# Minibinder variants against an SRPBCC family protein

The target was a protein of the SRPBCC family, whose fold typically wraps a curved β-sheet around a long helix. Its binding site was a groove between strands and helices, lined with aromatic and aliphatic side chains and bordered by loops carrying prolines and charged residues.

Target sequence: MKNHDVQSVNIAASPEKVFDYIAKPENLPNWTRAFKKADQKSALLITPEGELQIDLETRVDANSGTIDWYMTMPDGTVGTAFSRVTEDGDGQAIYSFVLMAPPVPLEMVEGALSAQIGQLADELKKLQQILN

Starting binder, 65 residues in three helices: SNGQLSQFEVFFILFMVMDILRKGKPAPSDEQLDAFFRELGMSDEQVENAKRLYQRMFDALKKLQ

The predicted pose of the binder on its target:
Amino acid sequence: MKNHDVQSVNIAASPEKVFDYIAKPENLPNWTRAFKKADQKSALLITPEGELQIDLETRVDANSGTIDWYMTMPDGTVGTAFSRVTEDGDGQAIYSFVLMAPPVPLEMVEGALSAQIGQLADELKKLQQILN
Amino acid sequence: SNGQLSQFEVFFILFMVMDILRKGKPAPSDEQLDAFFRELGMSDEQVENAKRLYQRMFDALKKLQ
């Protein structure tokens, strides 16, 4: 069983514009559904018991066009997501995203990765709509 | 409907379960979980899948204590 999936989308905007938008953590709620707010090192959820701030680090490298996310779990393990903005050869962008299984035994979450693939595709399409 | 969950949503569910078990906190009620997932913008089907995943994770990690 794979522990990952890779999806990409073409975006009709310059790589710089695409990278700058995605690299800004405050934009995460605009194209993903997980967060109420996010900044460089944290994200905010609303829970029944109030606001929950979690460690969510956004690591970016403009030279390589990478935007990666690291979420520290309570036991110290780290959930990861990886992405890259690449020029398509005509001055526009390819955005690729590596969807990772959560950092637990795969049998515990069997089927979760397959279920996430469609949602990632929807999120990438929404990102395309925002930036085109 | 697609019922699917994002990677970050799955991570958040895992985070919640680990936090509850590690700190010995009272588990949220079904109604509290429902409200939490709907605040994230989940559809009815997504909420049901999220609660199911939560319970599977909770049961599995509880056995490791």
């Amino acid at each position: 069983m794979k522990n990952h999936d890779v999806q990409s989308v073409n975006i009709a905007a310059s790589p710089e514009k695409v990278f700058d938008y995605i690299a800004k953590p405050e934009n995460l709620p605009n194209w993903t559904r997980a967060f109420k707010k996010a900044d460089q090192k944290s994200a905010l959820l609303i829970t029944p018991e109030g606001e929950l701030q979690i460690d969510l680090e956004t690591r970016v490298d403009a030279n390589s066009g990478t935007i990666d996310w690291y979420m520290t779990m309570p036991d110290g393990t780290v959930g990861t997501a990886f992405s890259r903005v690449t020029e398509d050869g005509d001055g526009q962008a390819i955005y690729s995203f590596v969807l990772m299984a959560p950092p637990v035994p795969l049998e515990m979450v069997e089927g979760a990765l397959s279920a996430q693939i469609g949602q990632l595709a929807d999120e990438l399409k929404k990102l395309q709509q925002i930036l085109n | 409907s697609n019922g699917q969950l994002s990677q970050f949503e799955v991570f958040f569910i895992l985070f919640m379960v680990m936090d509850i078990l590690r700190k010995g906190k009272p588990a949220p009620s079904d109604e509290q979980l429902d409200a939490f997932f709907r605040e994230l913008g989940m559809s009815d089907e997504q909420v049901e899948n999220a609660k199911r995943l939560y319970q599977r994770m909770f049961d599995a990690l509880k056995k490791l204590q």

All structures and binding outcomes were computed, and none was checked by experiment. In the starting model, binder helix 1 lay along the groove, helix 2 met the target around Ile46 to Pro48, and helix 3 reached target Met108 and Val109. Each trial applied one or two mutations to the best design so far, called the parent, and was compared with it.

## Helix 1 and the rim of the groove

Trial 1 combined M18K in helix 1 with R56E in helix 3, and predicted affinity rose sharply. Binder Met18 had rested against target Met73, Pro74 and Asp75. Lysine kept the Met73 contact while adding a salt bridge to Asp75 and a hydrogen bond to Thr77, a plausible match for a partly greasy, partly acidic rim. Binder Arg56 had only grazed the target, whereas Glu56 lay against target Val109 and Ala112 and hydrogen-bonded to the Ala112 backbone. The credit could not be divided, and both mutations were carried forward.

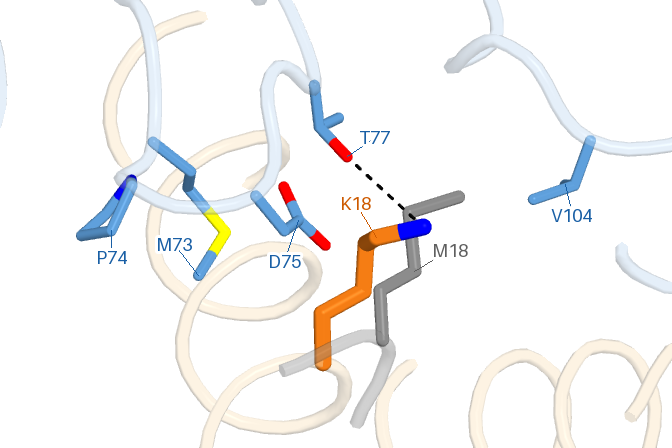
M18K, with the old side chain in gray, the new one in orange, and target residues including Met73, Asp75 and Thr77 in blue. Only one of the repeated predictions is pictured each time, with dashes for its possible hydrogen bonds; the text counts only contacts that most of the models share.

In trial 2, F12Y and G41E together were predicted to impair binding severely. The parent's Phe12, on helix 1, touched target Ala34, Leu45 and Ile46, and the backbone of its loop residue Gly41 hydrogen-bonded to target Arg33. The variant could not be placed reliably. The added hydroxyl may have lacked room, or the loop may have needed glycine's flexibility.

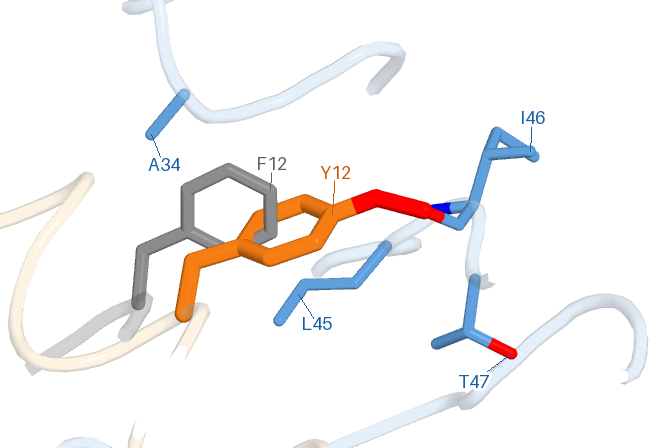
F12Y beside target Ala34, Leu45, Ile46 and Thr47.

Trial 3 made F15L, and predicted affinity fell steeply. Binder Phe15, midway along helix 1, had covered target Ile54, Met71, Met73 and Gly79 on the sheet. With leucine, no dependable binding mode emerged, suggesting that this patch favored a broad aromatic face over hydrophobicity alone.

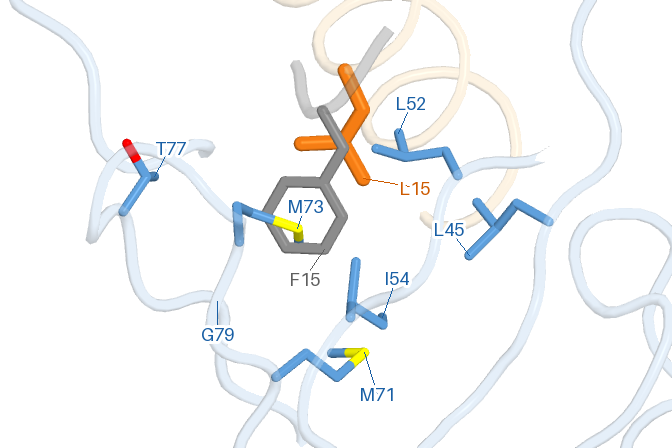
F15L among target Leu45, Ile54, Met71 and Met73.

S6V and E9Y, paired in trial 4, were predicted to be highly damaging. Near the start of helix 1, binder Ser6 had hydrogen-bonded to target Glu123, and binder Glu9 had formed a salt bridge with target Arg33. Valine has no hydroxyl and tyrosine no charge, so either loss could have mattered, but the model was too uncertain to show new contacts.

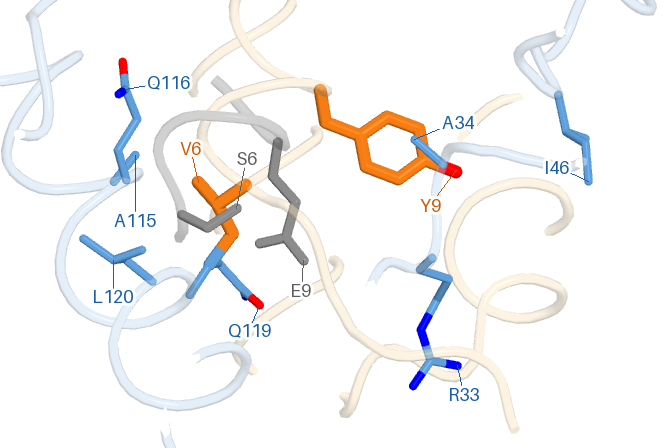
S6V and E9Y with target Arg33, Ala34, Gln119 and Leu120.

Trial 5 made F12H, which was predicted to improve binding. Like phenylalanine, histidine lay against target Ala34 and Leu45, but it also hydrogen-bonded to the backbone of target Ile46. A smaller, polar ring apparently suited a spot where backbone was accessible beside hydrophobic side chains. Elsewhere, binder Gln4 gained a hydrogen bond to target Gln7. F12H joined the parent.

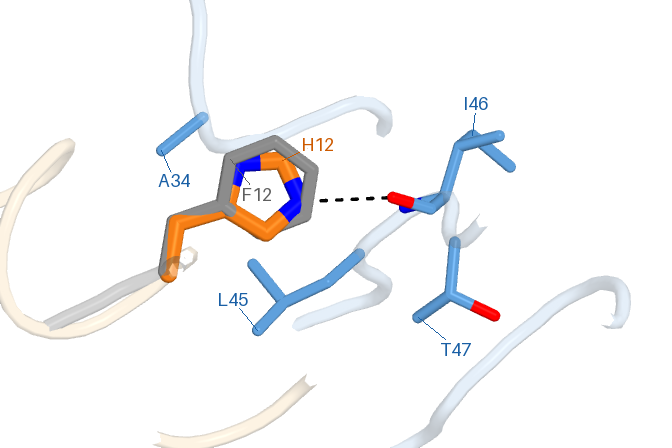
F12H next to target Ala34, Leu45, Ile46 and Thr47.

## The aromatic pocket and its polar neighbors

With F8V in trial 6, the design was predicted to bind far more weakly. Binder Phe8, on helix 1, had filled a target pocket formed by Leu28, Trp31, Thr32, Phe35, Trp69, Met71, Ala81 and Phe97. Valine reached only target Ala34 and Phe35, and the binder shifted, rearranging its N-terminal hydrogen bonds. The short side chain probably left much of the pocket empty.

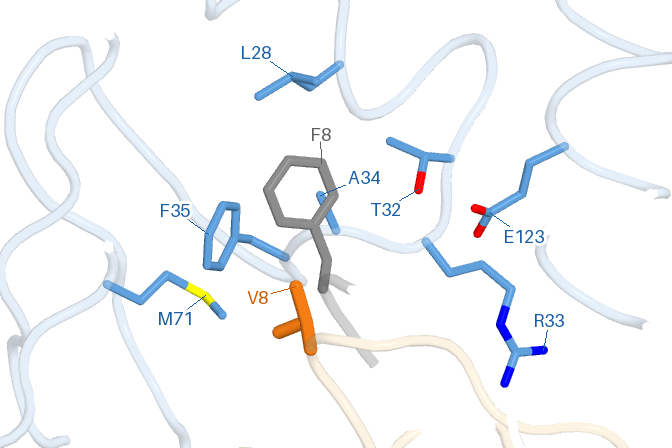
F8V with target Leu28, Ala34, Phe35 and Met71.

Trial 7 paired H12M with R52E and was predicted to be tolerated, with binding essentially unchanged. Binder Met12 touched only target Ala34, without histidine's backbone hydrogen bond. On helix 3, Glu52 kept arginine's contact with target Ala112 but not with Gly111. Gains elsewhere, including a hydrogen bond from binder Asn2 to target Asp122, may have offset the losses. The parent was retained.

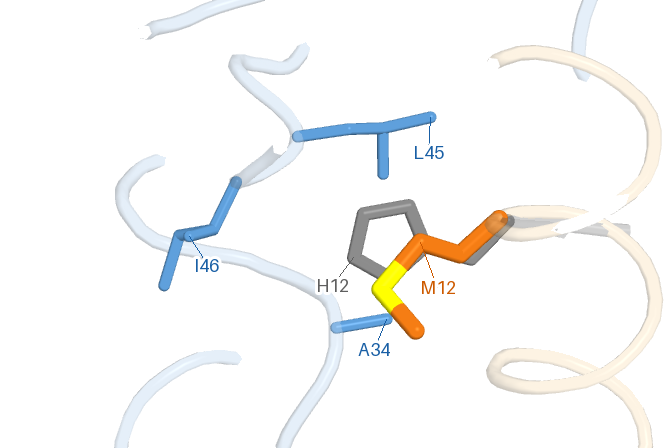
H12M alongside target Ala34, Leu45 and Ile46.

In trial 8, F8W and R52G were predicted to destabilize the complex greatly. Binder Trp8 stayed in the aromatic pocket but lost target Trp31, while Gly52 gave up the contacts with target Gly111 and Ala112. The larger ring may have fitted poorly, and glycine may have loosened helix 3, but this trial could not separate the effects.

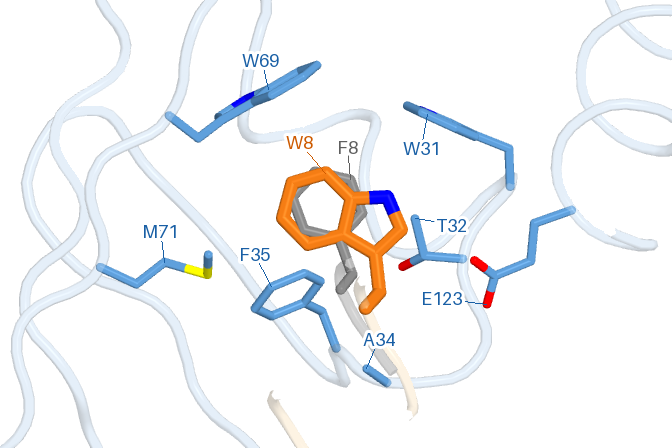
F8W among target Trp31, Phe35, Trp69 and Met71.

Trial 9 introduced Q7L, and predicted affinity fell by a wide margin. Binder Gln7, at the start of helix 1, had hydrogen-bonded to the backbones of target Thr80 and Met100 while lying against Ala81, Phe97 and Leu99. The variant had no trustworthy placement. Despite the hydrophobic surroundings, the position probably needed an amide to satisfy those backbone groups.

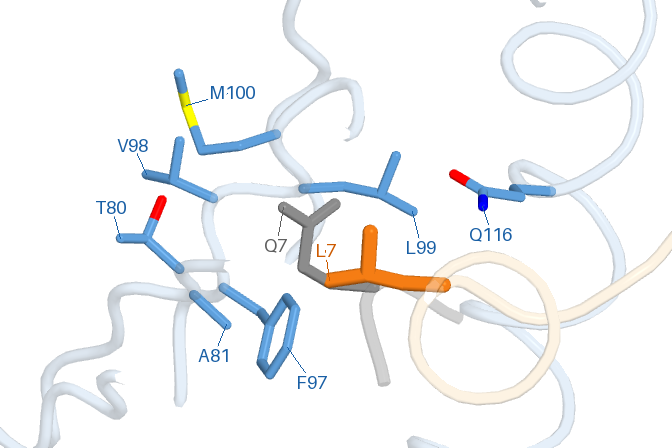
Q7L near target Thr80, Phe97, Leu99 and Met100.

E9R, in trial 10, was predicted to impair binding heavily. The salt bridge from binder Glu9 to target Arg33 gave way to a hydrogen bond between the new arginine and the backbone of target Thr32. The binder's N-terminus also lost hydrogen bonds. Putting a positive charge near Arg33 in place of a negative one was the likely cost.

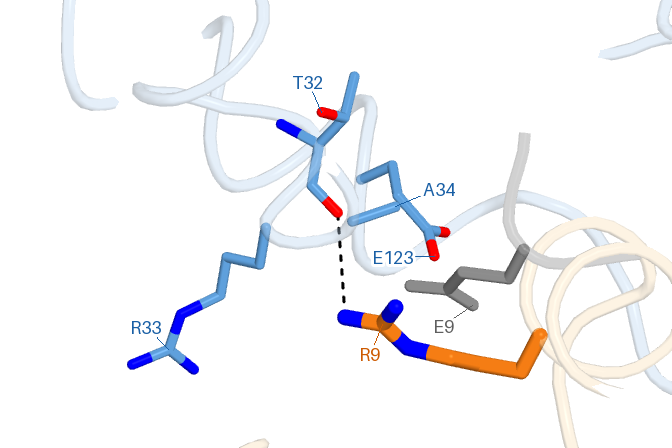
E9R with target Thr32, Arg33, Ala34 and Glu123.

Trial 11 combined Q7V and F15M, a pair predicted to be very damaging. Valine could not supply the hydrogen bonds of binder Gln7, and methionine replaced the ring that had covered target Leu45, Ile54, Met71 and Met73 with a flexible chain. No reliable complex was obtained. The result agreed with the leucine substitutions at both positions without assigning blame to either.

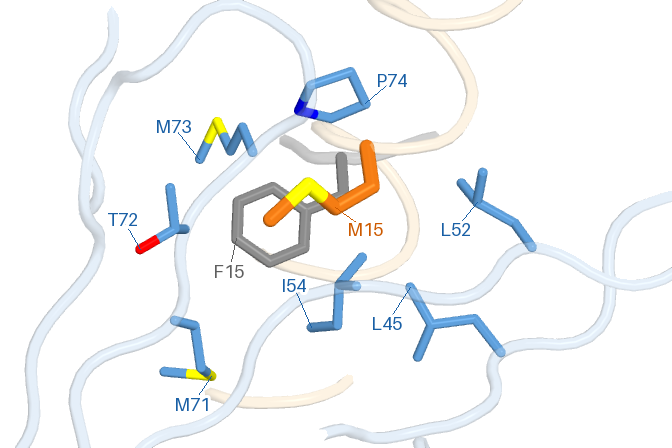
F15M amid target Leu45, Ile54, Met71 and Met73.

## The flanking loops and the groove floor

In trial 12, R22V was predicted to destabilize the complex. Binder Arg22, late in helix 1, had only brushed target Pro74 and Asp75. Valine made closer contact with both, but the binder shifted and its N-terminus exchanged hydrogen-bond partners. The local contacts did not explain the decline, which may have reflected the wider movement.

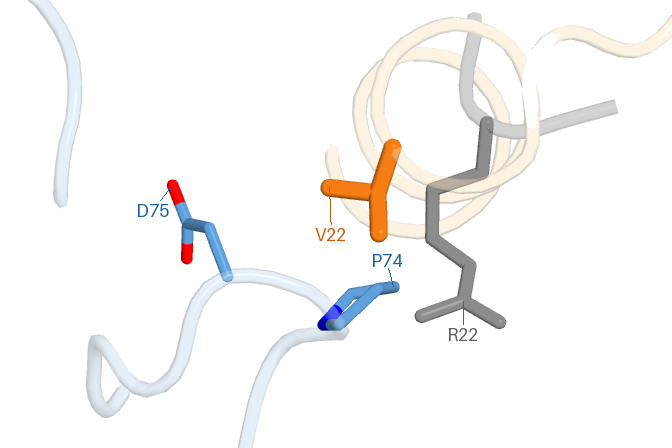
R22V beside target Pro74 and Asp75.

Trial 13 placed M57E in helix 3, and predicted affinity fell drastically. Binder Met57 had leaned on target Pro102, and the glutamate variant found no well-defined position on the target. A carboxylate would probably have shed water against this nonpolar loop without gaining a charged partner.

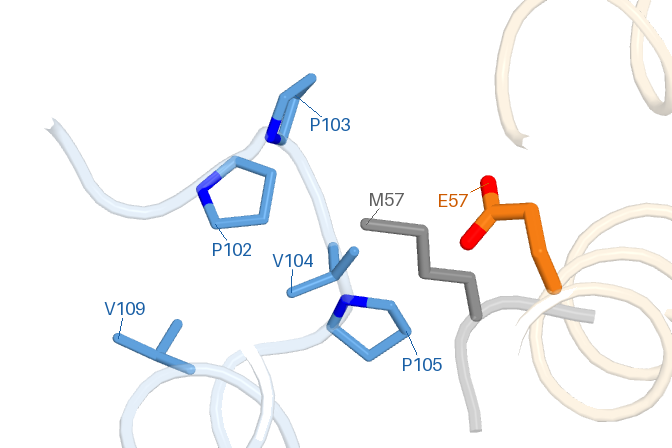
M57E near target Pro102, Pro103, Val104 and Val109.

Trial 14 tested F8W alone, and the variant was predicted to bind much more weakly. Tryptophan retained most pocket contacts but lost target Leu28 and Trp31, and neighboring binder Gln7 lost its hydrogen bond to target Thr80. F8W was therefore sufficient for a large loss without R52G. Together with F8V, this suggested a pocket sized for phenylalanine.

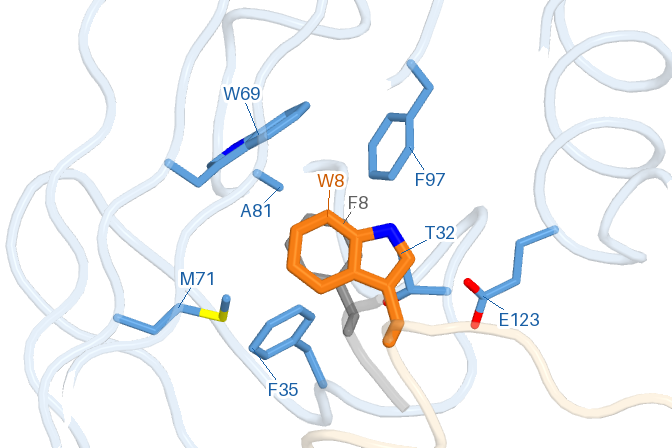
F8W with target Phe35, Trp69, Ala81 and Phe97.

F36R and A60G came together in trial 15 and were predicted to destabilize the complex severely. Binder Phe36, on helix 2, had covered target Ile46, Thr47 and Pro48, while Ala60, on helix 3, touched target Met108. The variant's placement was too uncertain to interpret. Either a charge on that largely nonpolar patch or a helix weakened by glycine could have been responsible.

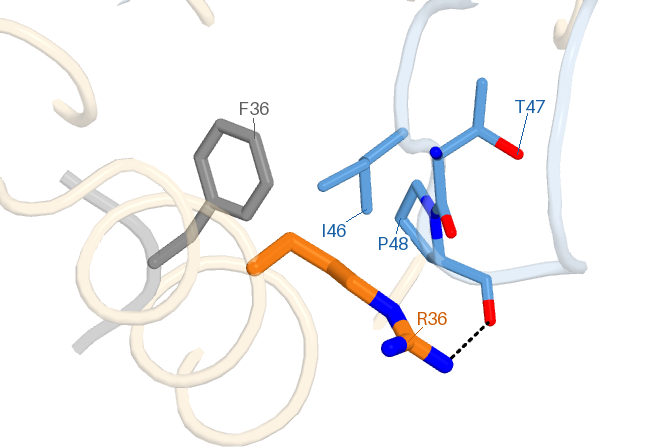
F36R next to target Ile46, Thr47 and Pro48.

Trial 16 made M57N, which was predicted to be strongly damaging. Asparagine lost methionine's contact with target Pro102 and only skimmed Val104 and Met108, while hydrogen bonds at the binder's N-terminus disappeared. As with glutamate, a shorter polar side chain seemed a poor substitute for methionine's nonpolar reach.

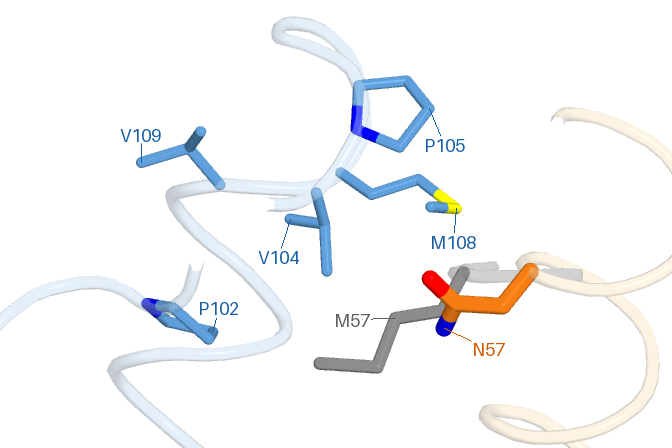
M57N among target Pro102, Val104, Met108 and Val109.

Trial 17 made E56M, which was predicted to be advantageous. Methionine kept the helix 3 contact with target Val109 but gave up glutamate's packing and hydrogen bond at target Ala112. Since no contact was gained, the contacts alone did not explain the result. Methionine may simply have been easier to bury beside valine than a charged group. E56M was carried forward.

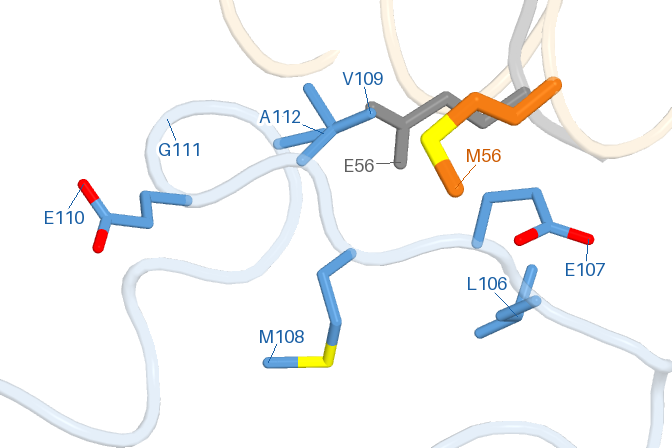
E56M with target Met108, Val109, Glu110 and Ala112.

With H12I and I20E in trial 18, predicted affinity fell sharply. Binder Ile12 touched target Phe35 and Leu45 but lacked histidine's hydrogen bond to Ile46. Farther along helix 1, Ile20 had rested on target Glu49, whereas Glu20 made no lasting contact, and the binder shifted. Repulsion between the glutamates and the branched shape of Ile12 were both plausible causes.

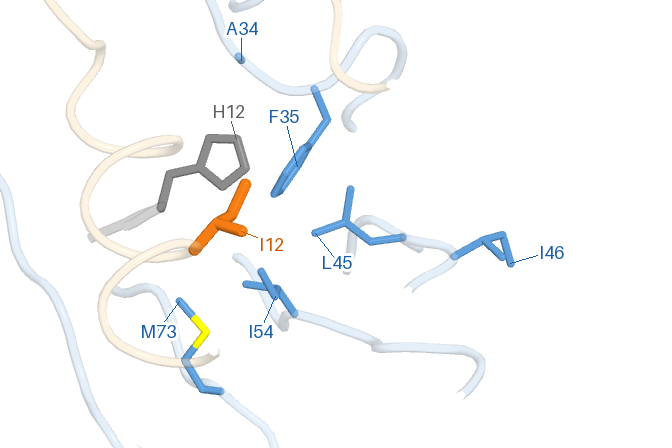
H12I beside target Ala34, Phe35, Leu45 and Ile46.

In trial 19, F15V was predicted to impair binding. Valine kept target Met73 and picked up Leu52, but lost Leu45, Ile54 and Met71. Binder Phe11 took over some of that surface while leaving target Thr80 and Pro103. This compensation may explain why the loss was milder than with leucine, although the two trials had different parents.

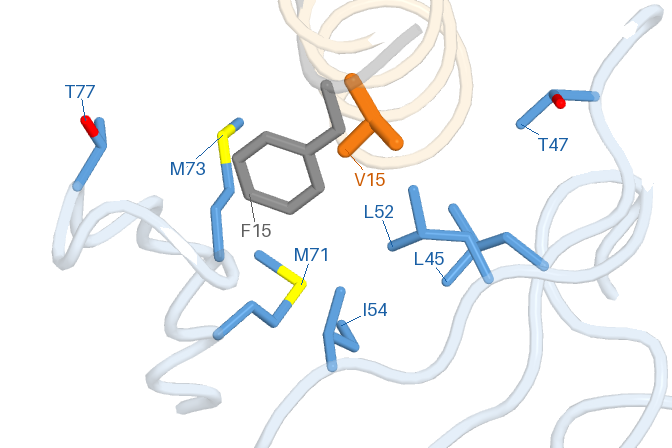
F15V among target Leu45, Leu52, Ile54 and Met73.

## The interface as a whole

The best design came from trial 17 and was predicted to bind far more tightly than the start. It carried F12H, M18K and R56M, the last reached by way of glutamate.

Final binder sequence: SNGQLSQFEVFHILFMVKDILRKGKPAPSDEQLDAFFRELGMSDEQVENAKRLYQMMFDALKKLQ

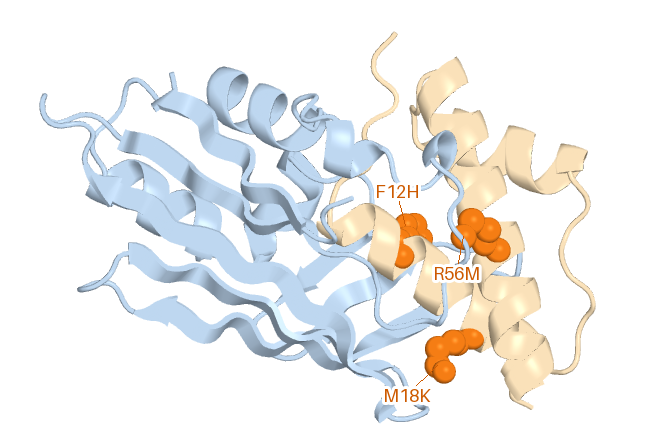
The final complex, with the target in pale blue, the binder in pale orange and the side chains that differ from the start as orange spheres.

The predictions favored an interface carried by binder helix 1, with Phe8 in the aromatic pocket, Phe15 across the hydrophobic sheet and Gln7 hydrogen-bonded to the target backbone. Histidine was preferred to phenylalanine at binder position 12, although methionine was tolerated there alongside R52E, so histidine's hydrogen bond did not appear indispensable.

Around the rim, the models favored complementary charges: binder Glu9 facing target Arg33 and, on the evidence of a paired mutation, binder Lys18 facing target Asp75. On helix 3 they preferred methionine at positions 56 and 57, against target Val109 and Pro102. Binder Ser6, Ile20, Phe36, Gly41 and Ala60 seemed prudent to keep, though each was changed only as part of a pair.

The changes to avoid, by these predictions, were shrinking or enlarging binder Phe8, making Phe15 or Gln7 aliphatic, reversing the charge of Glu9, shortening Arg22 to valine and making Met57 polar. A side chain's fit to the local shape and polarity appeared to matter more than simply adding contacts.